# Mutating a minibinder against FdhD

The target is the formate dehydrogenase family accessory protein FdhD from Clostridia.

Target sequence: MGRDGICRTEQEQVLCELHMKVQVSHAYSFSVVCIPEYLPELILGRLLTSGLISSADDVEEIRIDSSLKTADAILKEPLPAVNAPEPPAPIPWSPSQIFSLADRFSGGMPLHSQTFATHSCFLAREDRLLFQCEDIGRHNAVDKAVGYALRRGIPLGSCILYSSGRAPADMVLKAIRAGIPVFASKASPTAEAISLARQYHLTLICAARRDRMKLFAGAPWTSHP

Starting minibinder: MSRWVTTALEIDRNGNVRLTKHPFPGGEPSPTAVIARVILNDESGSEEQRQRVAEQYLESVER

Backbone model:
């Protein structure tokens, strides 16, 4: 097992995966299959993107036991009903910001370049890339980016998220629940994803490649300095 | 079974804006599959005109 998210054999490099079970306040559990990096971020982000918390302050503690492949997330209050999604407030955005993220993805990601088995997620705010990661699952990569922002006090409501993976309704819902007003994907959305983005006024951009992108919902760009 | 499409506003790196069709694979039509047909690709021009096209498109698909 390699230290860099790559498991090595004598003949080829393959991804190293972790099967982890997460308990939430002894009342809810989920399992994840992921690259074993950014685990606190993955768990924290998943709590927000699933509607189980509203902010990082709702979480008392996250304990990870690598040897048992388990984690415990303890919430400060008893587990409430899943939070209803709310429309994110729109932010200024520009096509050049989306093209910059597509350029970065096209320049190659470390694990994807070696294995072709990962999805990437980029988190940007203003004209700065704040975080990038890879995972086996596209949902995990998004959750890691969300959790990274939560742990650093970065306001998700001012961020742009770019994912390399397909954008079905549950991916769009994650962005909405995280309060991220601009979600871009290199790949295609589903009809249900488009409908959901229009319902919640999420800026949804898909087929976001270096040369073109498609806008389906949300706010128009402002593209002024 | 009829095929339904929606629209997307395609933006290229040169700033050109055009309305494109995005088909839904299989199944019954959905309310979001209704095409707003008031925007034409060849109407893009200045940046202000392109932003206005985007506003009109987004308003048409969210009404």
């Amino acid at each position: 097992m390699g230290r860099d998210g790559i498991c090595r054999t004598e003949q080829e490099q393959v991804l190293c995966e972790l099967h982890m079970k997460v308990q939430v306040s002894h009342a809810y559990s989920f399992s994840v299959v992921c690259i074993p990096e950014y685990l606190p971020e993955l768990i924290l982000g998943r709590l927000l993107t699933s509607g189980l918390i509203s902010s990082a302050d709702d979480v008392e503690e996250i304990r990870i036991d690598s040897s048992l492949k388990t984690a415990d997330a303890i919430l400060k209050e008893p587990l409430p009903a899943v939070n209803a999604p709310e429309p994110p407030a729109p932010i200024p955005w520009s096509p050049s910001q989306i093209f910059s993220l597509a350029d970065r993805f096209s320049g190659g990601m470390p694990l994807h370049s070696q294995t072709f088995a990962t999805h990437s997620c980029f988190l940007a705010r203003e004209d700065r890339l704040l975080f990038q990661c890879e995972d086996i699952g596209r949902h995990n990569a998004v959750d890691k980016a969300v959790g990274y922002a939560l742990r650093r006090g970065i306001p998700l409501g001012s961020c742009i998220l770019y994912s390399s993976g397909r954008a079905p309704a549950d991916m769009v819902l994650k962005a909405i629940r995280a309060g991220i007003p601009v979600f871009a994907s290199k790949a295609s959305p589903t009809a249900e994803a488009i409908s959901l983005a229009r319902q919640y006024h999420l800026t949804l951009i898909c087929a976001a490649r270096r040369d073109r992108m498609k806008l389906f919902a949300g706010a128009p760009w402002t593209s002024h300095p | 079974m009829s095929r339904w499409v929606t629209t997307a506003l395609e933006i290229d790196r040169n700033g050109n804006v055009r309305l494109t069709k995005h088909p839904f694979p299989g199944g019954e039509p959905s309310p979001t599959a209704v095409i707003a047909r008031v925007i034409l690709n060849d109407e893009s021009g200045s940046e202000e005109q392109r932003q206005r096209v985007a506003e009109q498109y987004l308003e048409s698909v969210e009404r």

All structures and outcomes here are computed rather than measured, with each effect judged by comparing predicted interfaces.

## T7D, L9R and S44D

Is the T7D/L9R/S44D mutant predicted to bind worse than the starting design?

No, it is predicted to bind better, and it becomes the current lead. In a binder loop, S44 has no steady contact, whereas D44 lies against target Y28 and F30 and forms a salt bridge with target R46. On the first strand, positions 7 and 9 keep their backbone hydrogen bonds, though R9 gives up leucine's packing against target L215 and W221. The new charge pair is a plausible source of the gain, but no mutation is tested alone.

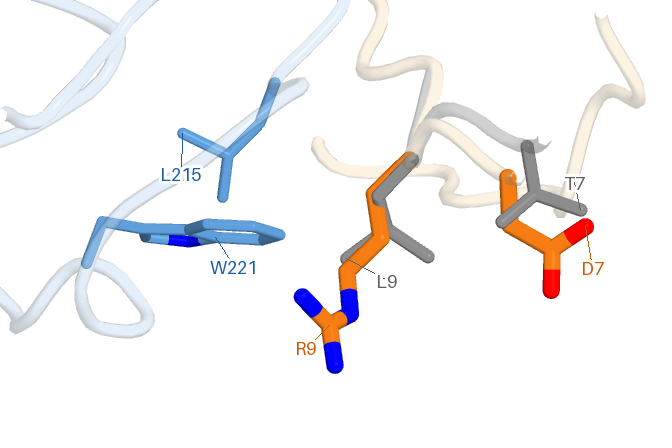
L9R and T7D are shown with target L215 and W221, with old side chains gray, new ones orange and target residues blue. Dashes in these pictures mark polar contacts in a single prediction; the text goes by what most predictions agree on, which may be fewer bonds.

## W4H, A8V and D44F

How would W4H, A8V and D44F change engagement with the target?

They weaken predicted engagement. On the first strand, H4 loses tryptophan's contact with target A191 and I194, while V8 adds target K214. F44 reaches target S50 and L52 but cannot pair with R46. The added packing apparently fails to repay these losses.

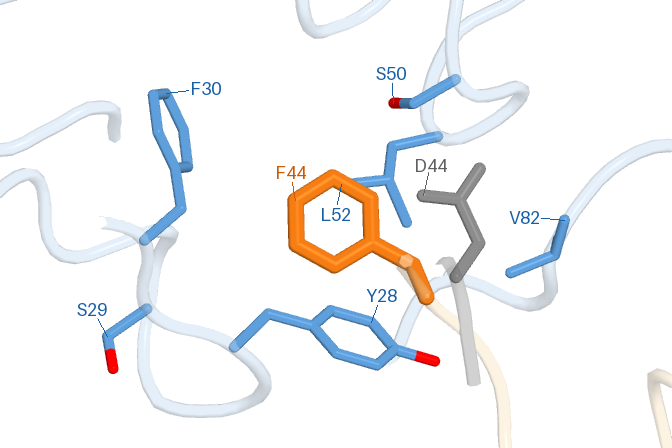
D44F is shown near target Y28, F30, S50 and L52, with the old binder laid onto the new pose.

## R13A, I35L and D44E

True or false: the R13A/I35L/D44E mutant is expected to outperform the current lead.

False, they roughly tie, and the lead stays. Loop residue A13 loses the salt bridge to target D103 but keeps its backbone bond to target D211. In the first helix, L35 trades target L196 and Y200 for A84, while E44 still pairs with target R46. The tie suggests that arginine at position 13 is dispensable in this combination.

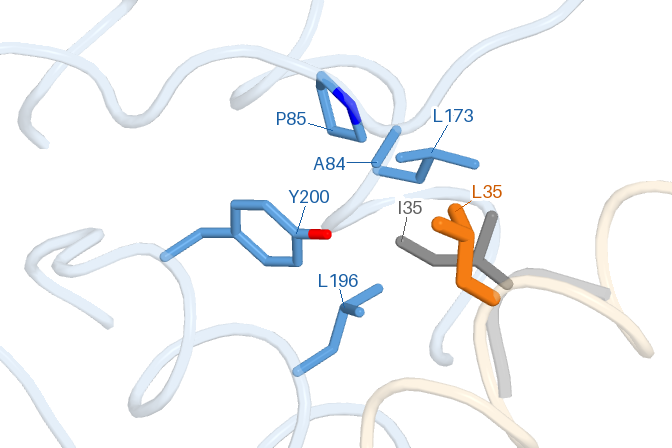
I35L is shown with target A84, P85, L173, L196 and Y200.

## F24I, V34K and D44F

How does the F24I/V34K/D44F mutant fare against the current lead?

It fares far worse in the prediction. On the second strand, the smaller I24 loses target T190. In the first helix, K34 loses valine's contact with target E192 and forms no steady salt bridge, despite the opposite charges. F44 again gives up target R46. Any of these losses could contribute.

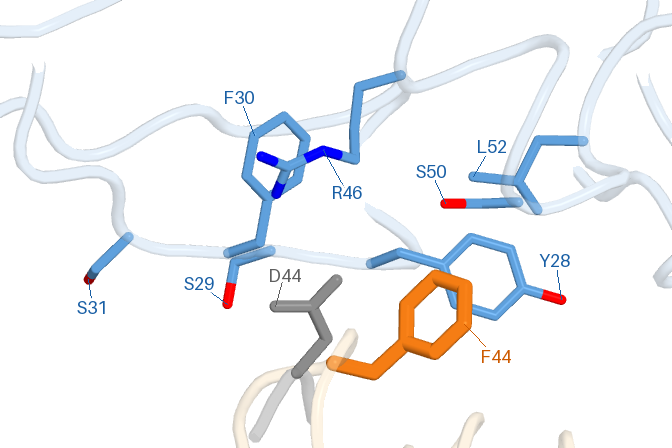
D44F is shown among target Y28, F30, R46, S50 and L52.

## R9M, D12I and F24L

Do R9M, D12I and F24L improve predicted binding?

No, they bring a large regression. On the first strand, M9 gains packing against target L215 and P220, and I12 against target R212. L24, however, keeps only A191 of the target T190, A191 and I194 patch that phenylalanine covers. Both aliphatic replacements at position 24 accompany large drops, so this patch may prefer a broad ring.

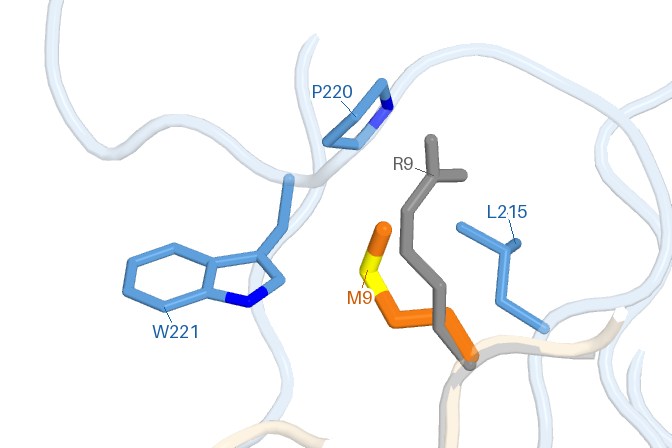
R9M is shown beside target L215, P220 and W221.

## A8W, P29W and V34K

Would A8W, P29W and V34K compromise the binder's hold?

Yes, severely: the prediction no longer places the binder reliably. In the lead, A8 touches target F216, loop residue P29 rests against target A191, E192 and S195, and V34 meets target E192. Tryptophans may overcrowd these sites, but there are no dependable new contacts to check.

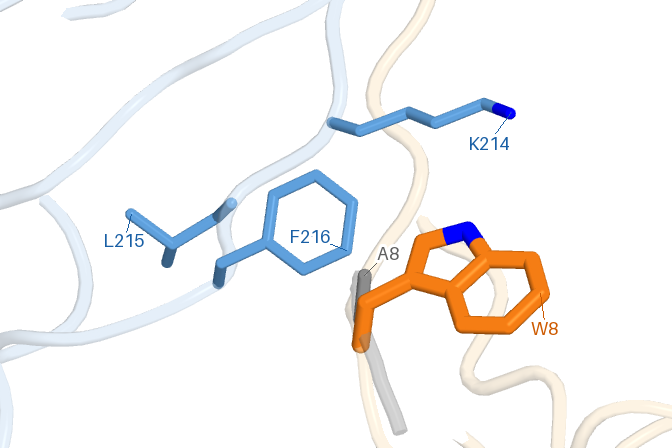
A8W is shown with target K214, L215 and F216.

## R9F, T20E and D44M

Is the R9F/T20E/D44M mutant predicted to bind worse than the current lead?

Yes, far worse, and its placement is uncertain. F9 puts a ring where the binder's strand pairs with target L215, E20 adds charge on the second strand near target K214, and M44 removes the acid facing target R46. The contacts cannot show which matters most.

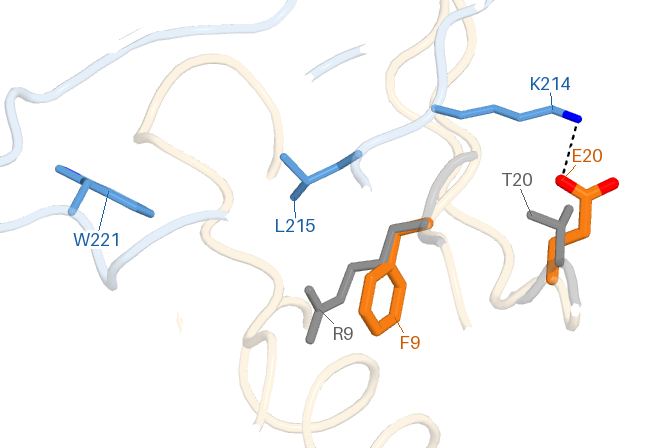
R9F and T20E are shown with target K214, L215 and W221.

## R9L, P29Y and Q49F

What do R9L, P29Y and Q49F do to engagement with the target?

They greatly weaken modelled engagement, and the binder shifts. L9 regains packing against target L215 and W221, but Y29 loses all of proline's contacts, including a backbone hydrogen bond to target S195. In the second helix, Q49 only grazes target A27, and F49 finds no steady partner. Losing proline's compact shape is a likely cause.

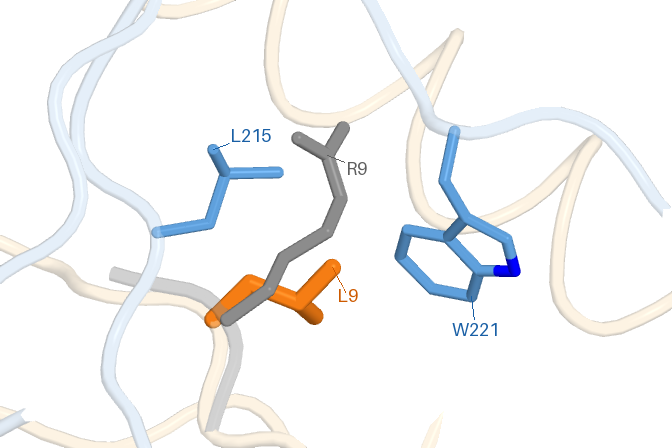
R9L is shown beside target L215 and W221.

## V17R, V34T and V38G

True or false: the V17R/V34T/V38G mutant would beat the current lead in predicted binding.

False, it falls far short. On the second strand, R17 loses valine's contact with target W221. In the first helix, T34 still touches target E192, but G38 leaves target A169, D170 and L173 behind. Lost nonpolar packing probably matters, and glycine may also loosen the helix.

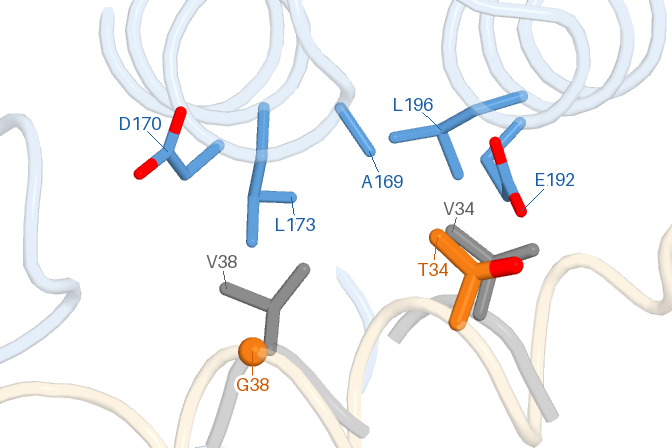
V34T and V38G are shown with target A169, D170, L173, E192 and L196.

## R9L, I11V and V53R

How does the R9L/I11V/V53R mutant compare with the current lead?

It is predicted to fare better and becomes the new lead. L9 restores packing against target L215, and V11 keeps isoleucine's contacts with target P95, M213 and W221. In the second helix, R53 retains target V82 and adds a hydrogen bond to the backbone of target S50, although it approaches the like-charged target R177. Binder Q56 also gains target A81 and V82. Better anchoring of both strand and helix may explain the gain.

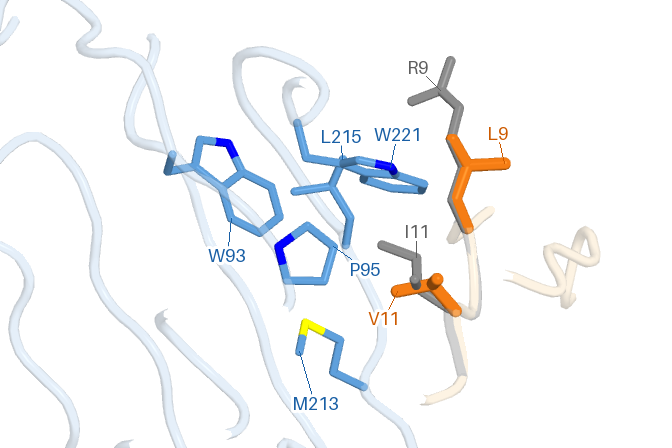
I11V and R9L are shown with target W93, P95, M213, L215 and W221.

## H22D, P29L and E43Q

Does the H22D/P29L/E43Q mutant represent an improvement?

No, it is a large predicted regression, with no reliable binding arrangement. In the lead, H22 on the second strand lies against target K214 and F216, and loop residue E43 pairs with target R177. The mutations remove that ring, that charge and the proline at position 29 together, so their effects cannot be separated.

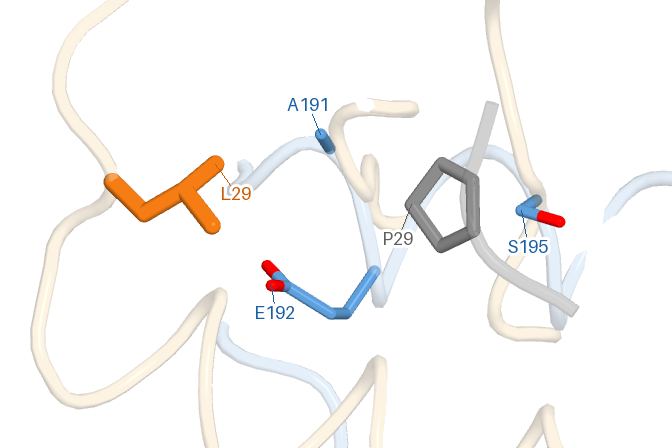
P29L is shown near target A191, E192 and S195, with the mutant laid onto the earlier design's pose.

## L9H, D12E and D44N

Are L9H, D12E and D44N likely to loosen the binder's hold?

No, the predicted hold is about the same, and the lead stays. H9 loses packing but keeps its backbone bond to target L215, and position 12 remains peripheral. N44 retains only target F30. The salt bridge to target R46 therefore seems dispensable here, with a small polar residue in place of the acid.

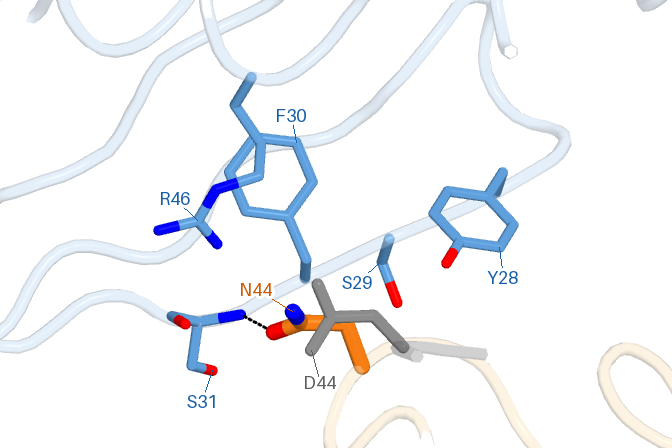
D44N is shown with target Y28, S29, F30, S31 and R46.

## T6E, R13F and Y57F

Is the T6E/R13F/Y57F mutant expected to bind worse than the current lead?

Yes, far worse. On the first strand, E6 turns a hydrogen bond with target R198 into a salt bridge. F13 loses the pairing with target D103 and hydrogen bonds to the backbone of target F99 and R210. In the second helix, F57 loses target V82. Because the mutant carrying R13A ties, losing arginine's contacts does not fully explain this drop.

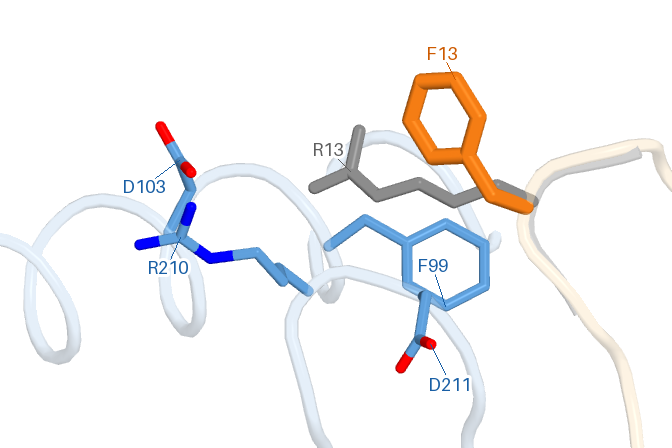
R13F is shown with target F99, D103, R210 and D211.

## E10D, P31H and G45L

How would E10D, P31H and G45L alter engagement?

They weaken it in the prediction. On the first strand, the shorter D10 forms salt bridges with target R212 and K214 but loses packing against R212. In the first helix, H31 loses target L196. Loop residue L45 meets target Y28 while binder D44 loses its contacts there, suggesting that the added side chain displaces its neighbor.

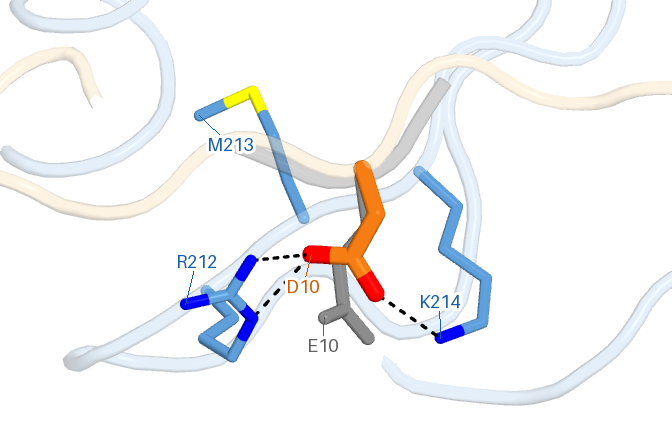
E10D is shown beside target R212, M213 and K214.

## V11I, S30D and D44S

True or false: the V11I/S30D/D44S mutant is predicted to outperform the current lead.

False, they are about level, and the lead stays. I11 makes the same contacts as valine, and loop position 30 has no steady partner either way. S44 keeps target Y28 and hydrogen-bonds to target R46, which also gains a salt bridge from binder D42. These polar contacts may substitute for those of D44.

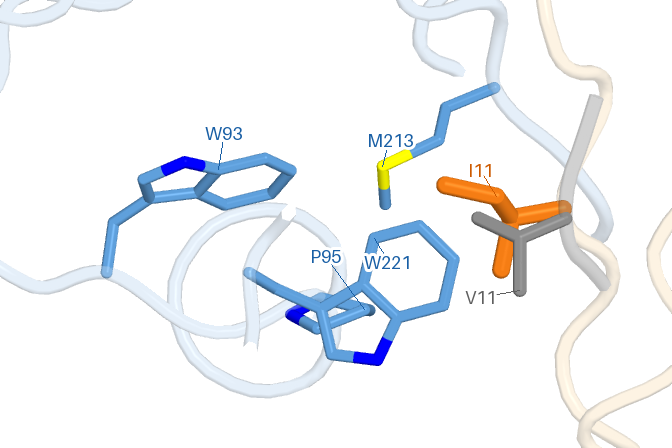
V11I is shown with target W93, P95, M213 and W221.

## T6W, L9W and G45Y

Would T6W, L9W and G45Y compromise the hold on the target?

Yes, the predicted hold is far weaker, and no dependable placement emerges. Large rings replace T6, which bonds to target R198, L9, which lies against target L215, and G45, which skirts target Y28 and S29. Crowding is plausible, though unconfirmed.

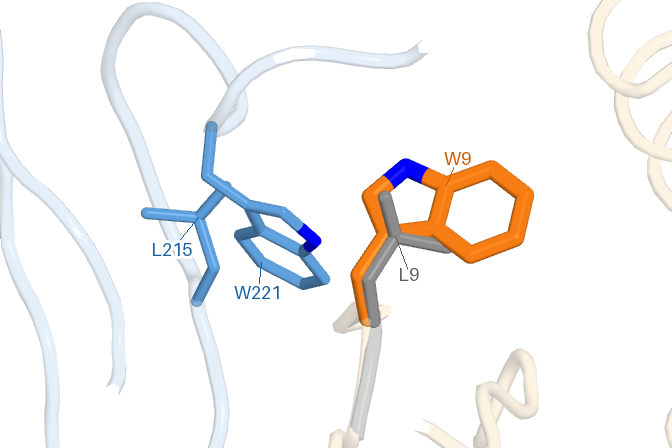
L9W is shown beside target L215 and W221.

## The resulting design

The best design carries T7D, I11V, S44D and V53R, with position 9 back at its original leucine. It is predicted to bind far better than the start, with a confidently modelled interface.

Final sequence: MSRWVTDALEVDRNGNVRLTKHPFPGGEPSPTAVIARVILNDEDGSEEQRQRRAEQYLESVER

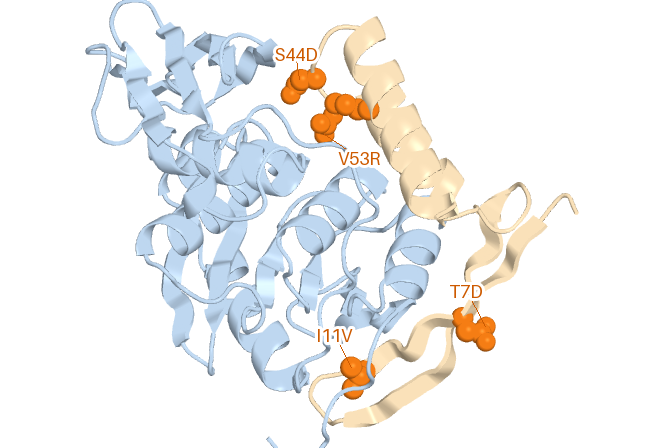
The whole complex is shown with the target pale blue, the binder pale orange and the side chains that differ from the start as orange spheres.

## What this target wants from a binder

The predictions favor a first strand whose backbone pairs with target L215 and M213 through binder positions 9 and 11, followed by a bond from position 13 to target D211. Leucine suits position 9, although arginine and histidine are tolerated, and either valine or isoleucine suits position 11. Since mutations come in groups, all these side-chain preferences are inferences.

Around that strand, the predictions favor keeping the nonpolar contacts: aromatic W4 and F24 against target A191 and I194, V17 against target W221, and compact P29 beside target S195. On the first helix, P31, V34 and V38 supply packing against target L196, E192 and L173, respectively.

Polar contacts complete the favored interface. Position 44 takes an acidic or small polar residue near target Y28, F30 and R46, and arginine at position 53 can reach the backbone of target S50.

The predictions disfavor combinations that replace P29, shrink F24, strip the side chain from V38, or put lysine at position 34. They also disfavor those with bulky nonpolar residues at positions 44 and 45, or large rings at positions 6, 8, 9 and 13.